# Nanobody replacements against the FMN reductase RutF

Target, bacterial FMN reductase (NADH) RutF: MPVSADNFKKALQLWVSGVAIVTTQSEKHGVRGMTVTAFSSVSAQPPQILVCINQSADTGENIDVSGAFAVNVLNAGQQADSNNFSGGSSQEERFANTVWEIGKFGTPMLSDSIMSLECKVVEKVAAGTHWIIIGEVMEAISRTGEPLLYYRGAYRQLDADV

Starting nanobody (VHH): EVQLLESGGGEVQPGGSLRLSCAASGFTVSRNTMSWYRQAPGKQREWVSTIMSFGLLLYAESVKGRFTISRDNAKNTLYLQMSSLRAEDTAVYYCAKRLSGPSNNIDARFSWGQGTLVTVKP

Structure prediction before any mutation:
């Protein structure tokens, strides 16, 4: 028998991660976004990353229509954005509270992130309750700032050098 | 210096219409994300509508289909056309410019006007 969901979640809290918002836009569904921590690089040549999106989330359906998405890696001052895109408010209200630029493929790109990647979908794979969405990075924007971190069920920030 | 001056509020009967204006100075409206918020007595300020710098229009569900946000670049002015007004739309309406830079304090993310009162008579 595999580990329980509770034990799985407890264990994974020890894997420190950045926090990102996955964003997309389509004519059919408008703007959609959600907070994720399940982000990884995949390959440099070609430049590919993955994100994991709950199959029940509207953002996944919108990515199917648009074929594009962005990964917006948050800086330490963006805890409120992380919470806002985790649930509670409507998709349109979530977007209204932040500053966006439009990417080359029509994807909302968060202006204040430490990094934003505009991606075209390469492949979508069903895995448990989630989609693994592989994207080829078409544009990368980076900015100064310290990352927002998630560790042991809480937001964290980098400390001074050790 | 950023300044936002709302006008166009007043009293109106249910089903009536009003057009709110927000004259801006110190920045270009068309290059910024601009919003309308409102606050009824005893309630928290609530989001009404946003026009993003690149032209995307967003509306709260409660006003969708009744309110239209727009801007006039020549006059550097933001508008909110309100129609089919209801008693629940009674509030002080605020024009807001989204400031760049992250903040965990939502109110600090905006420059705010002083507001204009809209009263929909019962």
């Amino acid at each position: 028998m595999p580990v329980s969901a509770d034990n799985f979640k407890k264990a994974l809290q020890l894997w420190v991660s950045g926090v990102a918002i996955v964003t997309t836009q389509s004519e059919k569904h408008g703007v959609r976004g959600m907070t994720v921590t399940a982000f990884s690089s995949v390959s440099a040549q070609p430049p590919q990353i993955l994100v994991c999106i709950n199959q029940s989330a509207d953002t996944g359906e919108n990515i199917d229509v648009s074929g594009a998405f962005a990964v917006n890696v948050l800086n330490a001052g963006q805890q409120a954005d992380s919470n806002n895109f985790s649930g509670g408010s409507s998709q349109e209200e979530r977007f209204a509270n932040t500053v966006w630029e439009i990417g080359k493929f029509g994807t909302p790109m968060l202006s204040d992130s430490i990094m934003s990647l505009e991606c075209k979908v390469v492949e979508k794979v069903a895995a448990g309750t989630h989609w693994i969405i592989i994207g080829e990075v078409m544009e990368a924007i980076s900015r100064t700032g310290e990352p927002l971190l998630y560790y042991r069920g809480a937001y964290r920030q980098l400390d001074a050098d050790v | 210096e950023v300044q936002l001056l709302e006008s166009g509020g007043g009293e109106v009967q249910p089903g009536g219409s009003l057009r709110l204006s927000c004259a801006a100075s110190g920045f270009t409206v068309s290059r910024n994300t601009m919003s309308w918020y409102r606050q009824a007595p005893g309630k928290q300020r609530e989001w009404v509508s946003t026009i993003m710098s690149f032209g995307l229009l967003l509306y709260a569900e409660s006003v969708k289909g009744r309110f239209t946000i727009s801007r006039d670049n020549a006059k550097n002015t933001l508008y909110l056309q309100m129609s089919s007004l209801r008693a629940e739309d009674t509030a002080v309406y605020y024009c807001a410019k989204r400031l760049s830079g992250p903040s965990n304090n939502i109110d600090a993310r905006f420059s705010w006007g002083q507001g204009t009162l809209v009263t929909v008579k019962p």

The site combined target helices (Q79–D81 and E92–N97), a loop and strand at T98–I102, and loop residues around G77 and at D112. In the starting model, the binder's framework and CDR2 lay against the E92 helix and the W100 strand, while CDR3 reached toward target G77, D81 and D112. Numbering is sequential along each chain and follows no antibody scheme.

All structures were predicted, and every effect on binding was a computational judgment of the modelled interface, not a measurement. Each round began from the working design, the best so far, and was compared with it.

## Round 1: P102K and R109Y

Both replacements fell in CDR3. Binder P102 had rested against target N75, G77, Q78 and D112, while R109 had formed a salt bridge with target D81 and a hydrogen bond to the N97 backbone. Predicted binding was weaker, and the pair was dropped.

K102 no longer reached D112, Y109 only lay against target A80, and binder N104 lost its hydrogen bonds to the target backbone at Q79 and A80. These losses probably outweighed new packing between binder R98 and target N97, though neither replacement could be blamed alone.

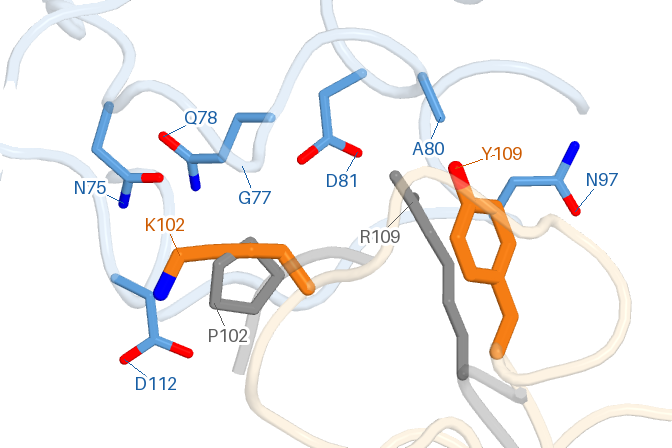
P102K and R109Y, with old side chains gray, new ones orange, and target residues including G77, A80, D81 and D112 blue. These views use one predicted model apiece and draw its polar contacts as dashes; the description keeps to bonds found in a majority of the models.

## Round 2: L56M and D107E

In CDR2, L56 had grazed target V31; in CDR3, D107 had made no steady contact. The pair was predicted to be tolerated, without benefit, and was not kept. M56 settled against V31, E107 stayed unengaged, and binder R98 lost its packing on target T98.

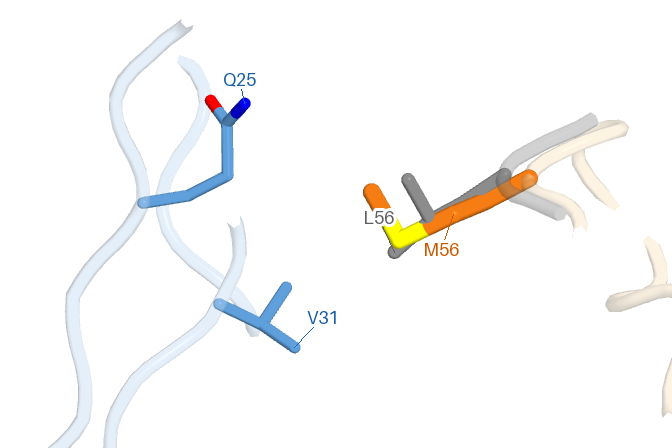
L56M beside target Q25 and V31.

## Round 3: I106M

CDR3 residue I106 had only brushed target A80. The calculation had no real preference for methionine, so isoleucine stayed. The longer, flexible side chain reached target N97, but that contact apparently added little.

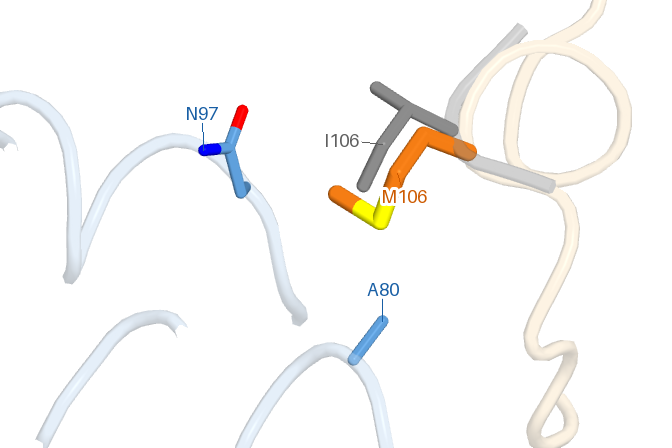
I106M with target A80 and N97.

## Round 4: L99V

Binder L99, in CDR3, had made glancing contact with target V99. Predicted binding held about level, and the working design stood. The shorter valine had no steady partner, suggesting that the leucine's contact had mattered little.

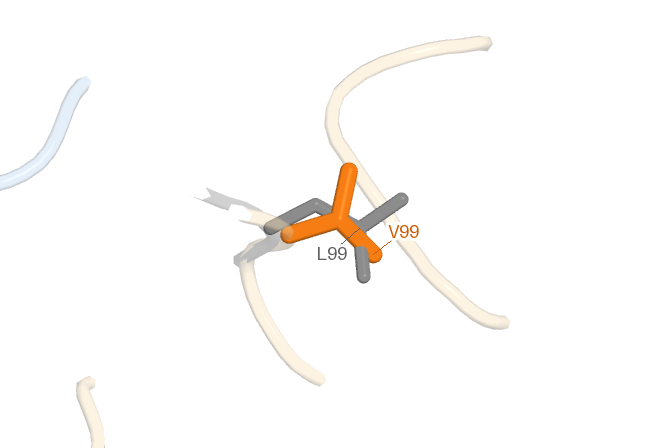
L99V, with no target residue near enough to be drawn.

## Round 5: S53K and R109E

S53 in CDR2 had skimmed target W100, and binder R109 had engaged target D81 and the N97 backbone. The variant underperformed badly in silico and was discarded.

It could not be placed confidently on the target, so its contacts were unknown. Glutamate facing D81 would plausibly turn attraction into repulsion, and lysine might crowd W100, but the two effects were not separated.

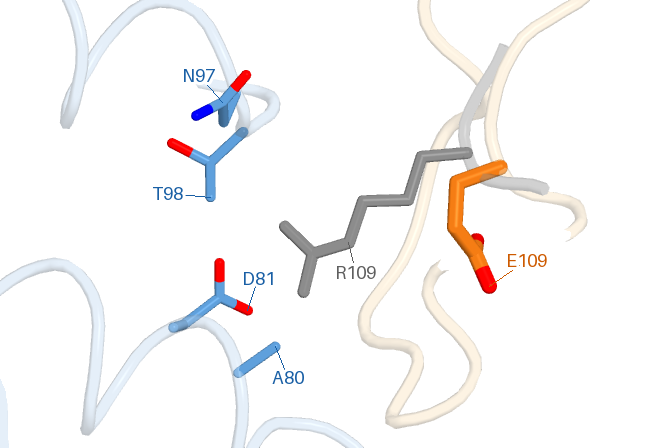
R109E laid onto the earlier design's pose, with target A80, D81, N97 and T98.

## Round 6: L58H

L58 in CDR2 had nestled against target E92, F95 and A96. Histidine was disfavored by the calculation, and leucine was retained.

H58 kept only A96. Binder M52 lost target F95 and binder R98 lost contacts with target N97 and T98, although binder L56, N104 and R109 gained contacts. A flat, polar ring probably fitted this largely nonpolar patch less well.

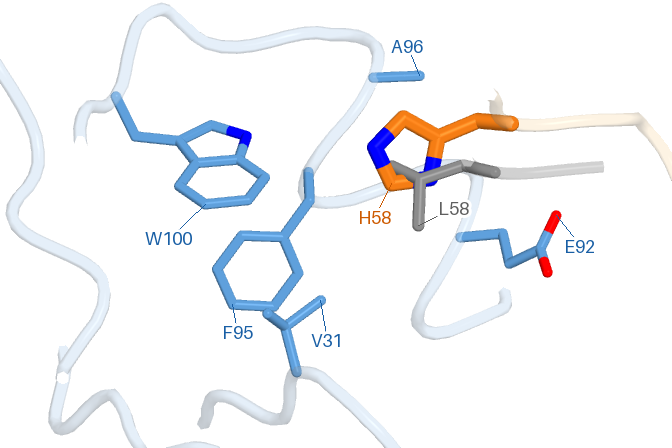
L58H among target E92, F95, A96 and W100.

## Round 7: S103V

CDR3 residue S103 had lightly touched target G77 and A80. Valine was expected to leave affinity about the same and was not adopted. It merely grazed G77, so the added nonpolar surface seemed to find little to cover.

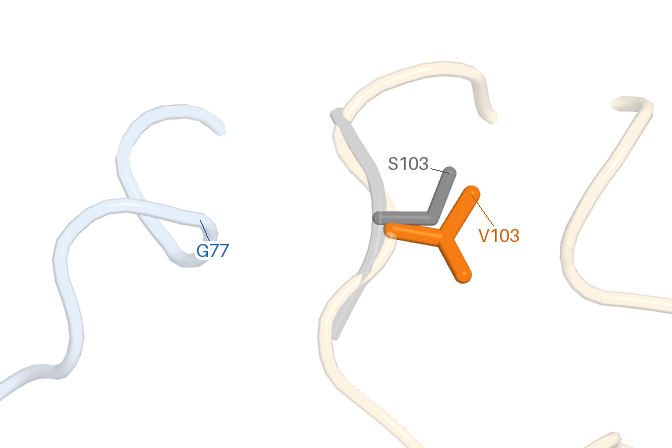
S103V next to target G77.

## Round 8: L56M

Binder L56, at the fringe of target V31, was now replaced alone. The variant roughly tied with the working design in silico and was set aside. Methionine lay against target Q25 and V31, suggesting that extra packing at this edge was worth little.

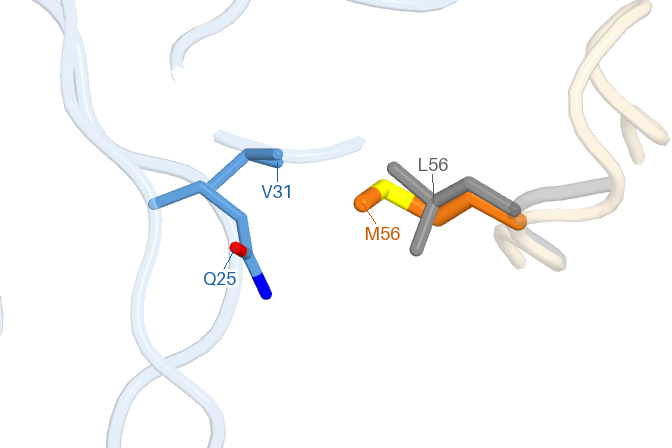
L56M near target Q25 and V31.

## Round 9: L58K

Lysine replaced the CDR2 leucine that had covered target E92, F95 and A96. This was predicted to be severely damaging, and L58 stayed.

No reliable complex emerged. Although the acidic E92 was close, putting a charge against F95 and A96 was probably costly. Together with histidine, lysine pointed to a preference for a nonpolar side chain here.

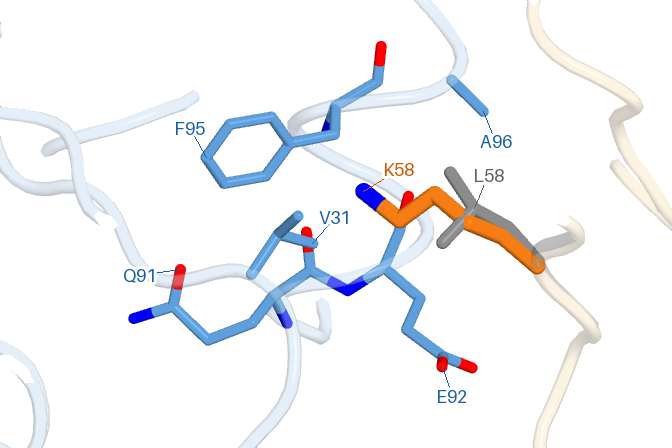
L58K laid onto the earlier design's pose, with target Q91, E92, F95 and A96.

## Round 10: I106L

Binder I106, in marginal contact with target A80, was exchanged for its isomer. Predicted binding hardly moved, and the working design was unchanged. Leucine only brushed A80 and N97; the position seemed indifferent among the similarly sized nonpolar residues tried.

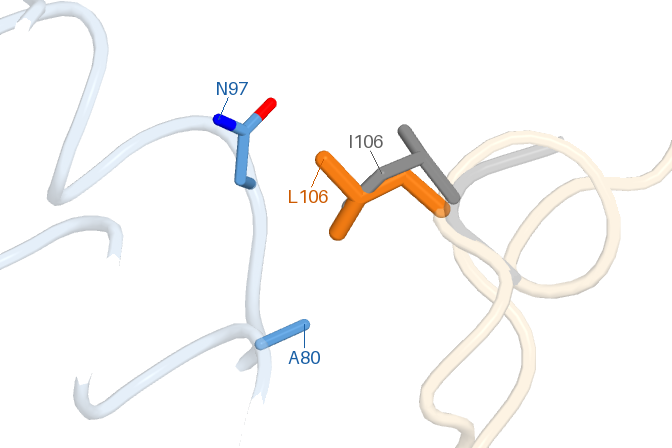
I106L beside target A80 and N97.

## Round 11: M52D

M52 in CDR2 had leaned on target F95 and W100. The calculation strongly disfavored aspartate, which was rejected. The binder's placement became uncertain, plausibly because a short carboxylate would have to shed water beside aromatic residues that offered no compensating charge.

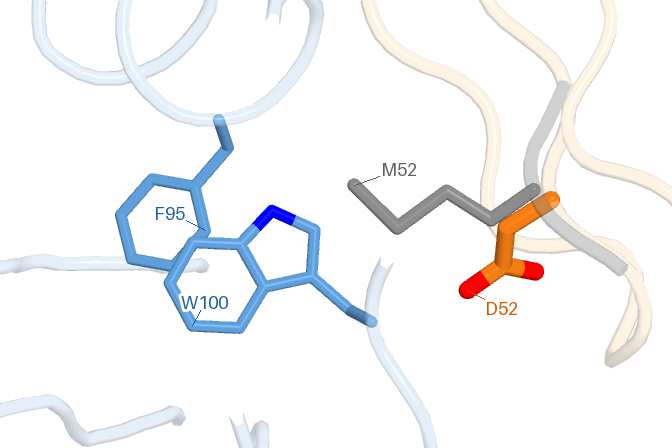
M52D laid onto the earlier design's pose, with target F95 and W100.

## Round 12: T33Q

T33 in CDR1 had scarcely reached target T98. Glutamine outperformed it in silico and entered the working design.

Q33 hydrogen-bonded to the target backbone at A96 and T98. Its greater length probably brought an amide, able both to donate and to accept hydrogen bonds, to main-chain groups beyond threonine's reach.

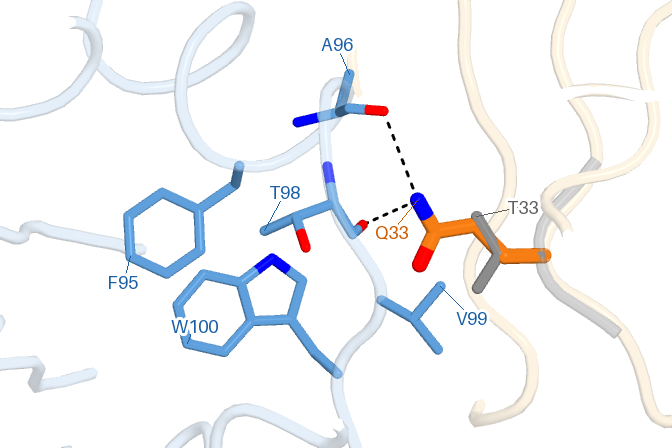
T33Q with target F95, A96, T98 and W100.

## Round 13: Q33R

Arginine replaced the new glutamine, which had bonded to the backbone of target A96 and T98. Predicted binding was far weaker, so Q33 was kept. There was no trustworthy pose to inspect, but arginine may have been too long, and its charged side chain cannot accept hydrogen bonds as an amide does.

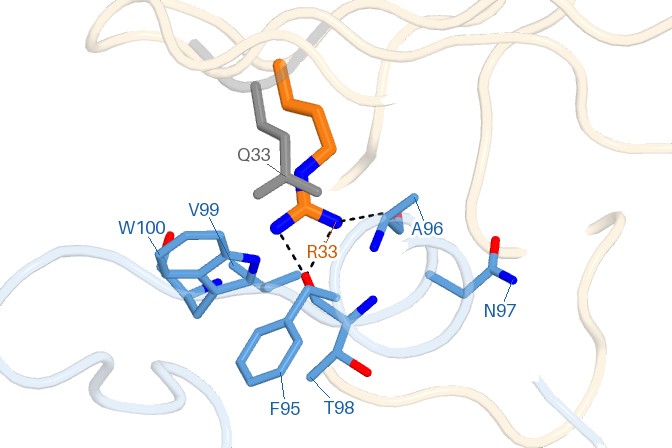
Q33R along target residues F95 to W100.

## Round 14: S53T

Binder S53 had sat just within reach of target W100. Threonine was neutral in the calculation and was not carried forward. It touched W100 just as faintly, its extra methyl group apparently finding no use.

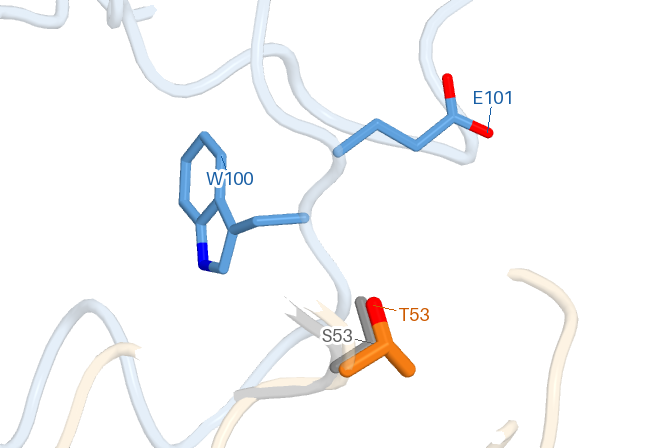
S53T with target W100 and E101.

## Round 15: M52L

Leucine replaced binder M52, which had rested on target F95 and W100. The replacement was expected to enhance affinity and joined Q33 in the working design.

L52 kept W100 but not F95, and binder S53 gained a hydrogen bond to the W100 backbone. Meanwhile, binder Y37 lost its bond to target N97, and binder R98 let go of target T98. Unlike aspartate, leucine preserved the nonpolar character, and its shorter shape may have let CDR2 sit better against the strand. The mixed contact changes did not fully explain the gain.

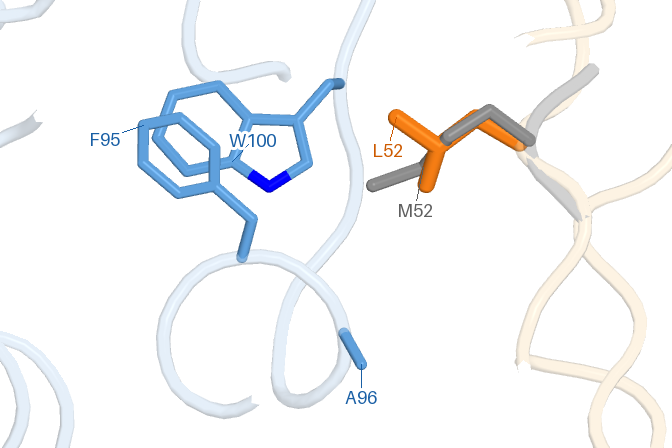
M52L with target F95, A96 and W100.

## Round 16: R31S and R98T

R31 in CDR1 had lacked a steady target contact, and R98 in CDR3 by now rested only on target V99. The pair was predicted to be advantageous, and both were kept.

S31 remained unengaged, while the binder's new T98 packed against target T98 and V99. Binder Q33 added hydrogen bonds to the target backbone at F95 and W100, and binder I106 met target N97. However, binder L52 lost its packing on W100, as did L58 on F95 and A96. A smaller residue at binder position 98 may have let Q33 settle closer, but neither replacement was tested alone.

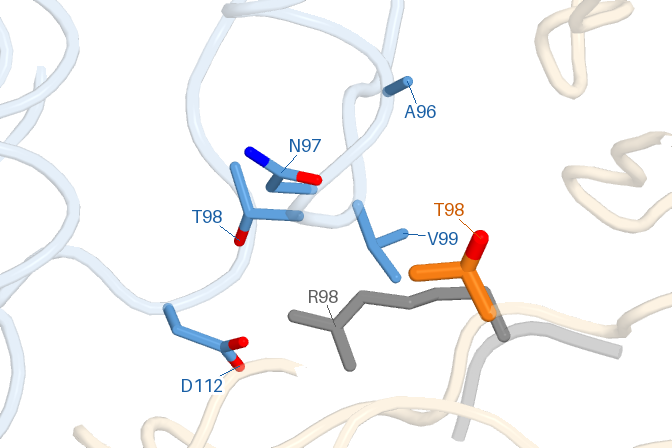
Binder R98T with target N97, T98, V99 and D112.

## The design with R31S, T33Q, M52L and R98T

The best design overall carried these four replacements. It far outperformed the starting nanobody in silico, and its interface was predicted with confidence.

Final sequence: EVQLLESGGGEVQPGGSLRLSCAASGFTVSSNQMSWYRQAPGKQREWVSTILSFGLLLYAESVKGRFTISRDNAKNTLYLQMSSLRAEDTAVYYCAKTLSGPSNNIDARFSWGQGTLVTVKP

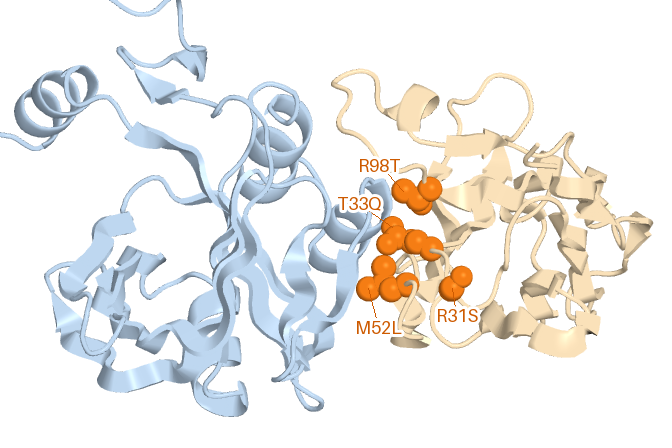
The whole final complex, with the target pale blue, the binder pale orange and side chains that differ from the start as orange spheres.

## What the predictions favored against RutF

In the final model, binder W47, T50, L58, Y59 and K64 held the target's E92 helix, with K64 supplying a salt bridge. Binder S53 and the aromatic F54 engaged the W100 strand, while G101, P102 and N104 covered the target surface around G77, Q79 and D112. Most of these positions were never varied alone, so their roles rested on modelled contacts.

The predictions favored glutamine at binder position 33 to bond with the target backbone between F95 and W100, and nonpolar leucines at 52 and 58. They also favored small polar residues over arginines at 31 and 98, taken together. Keeping the positive R109 opposite target D81 looked preferable, although it was only replaced alongside other residues.

The replacements to avoid, by these calculations, were arginine at 33, aspartate at 52, and lysine or histidine at 58. Modest changes at binder positions 53, 56, 99, 103, 106 and 107 were tolerated but brought no predicted gain, even when they added packing.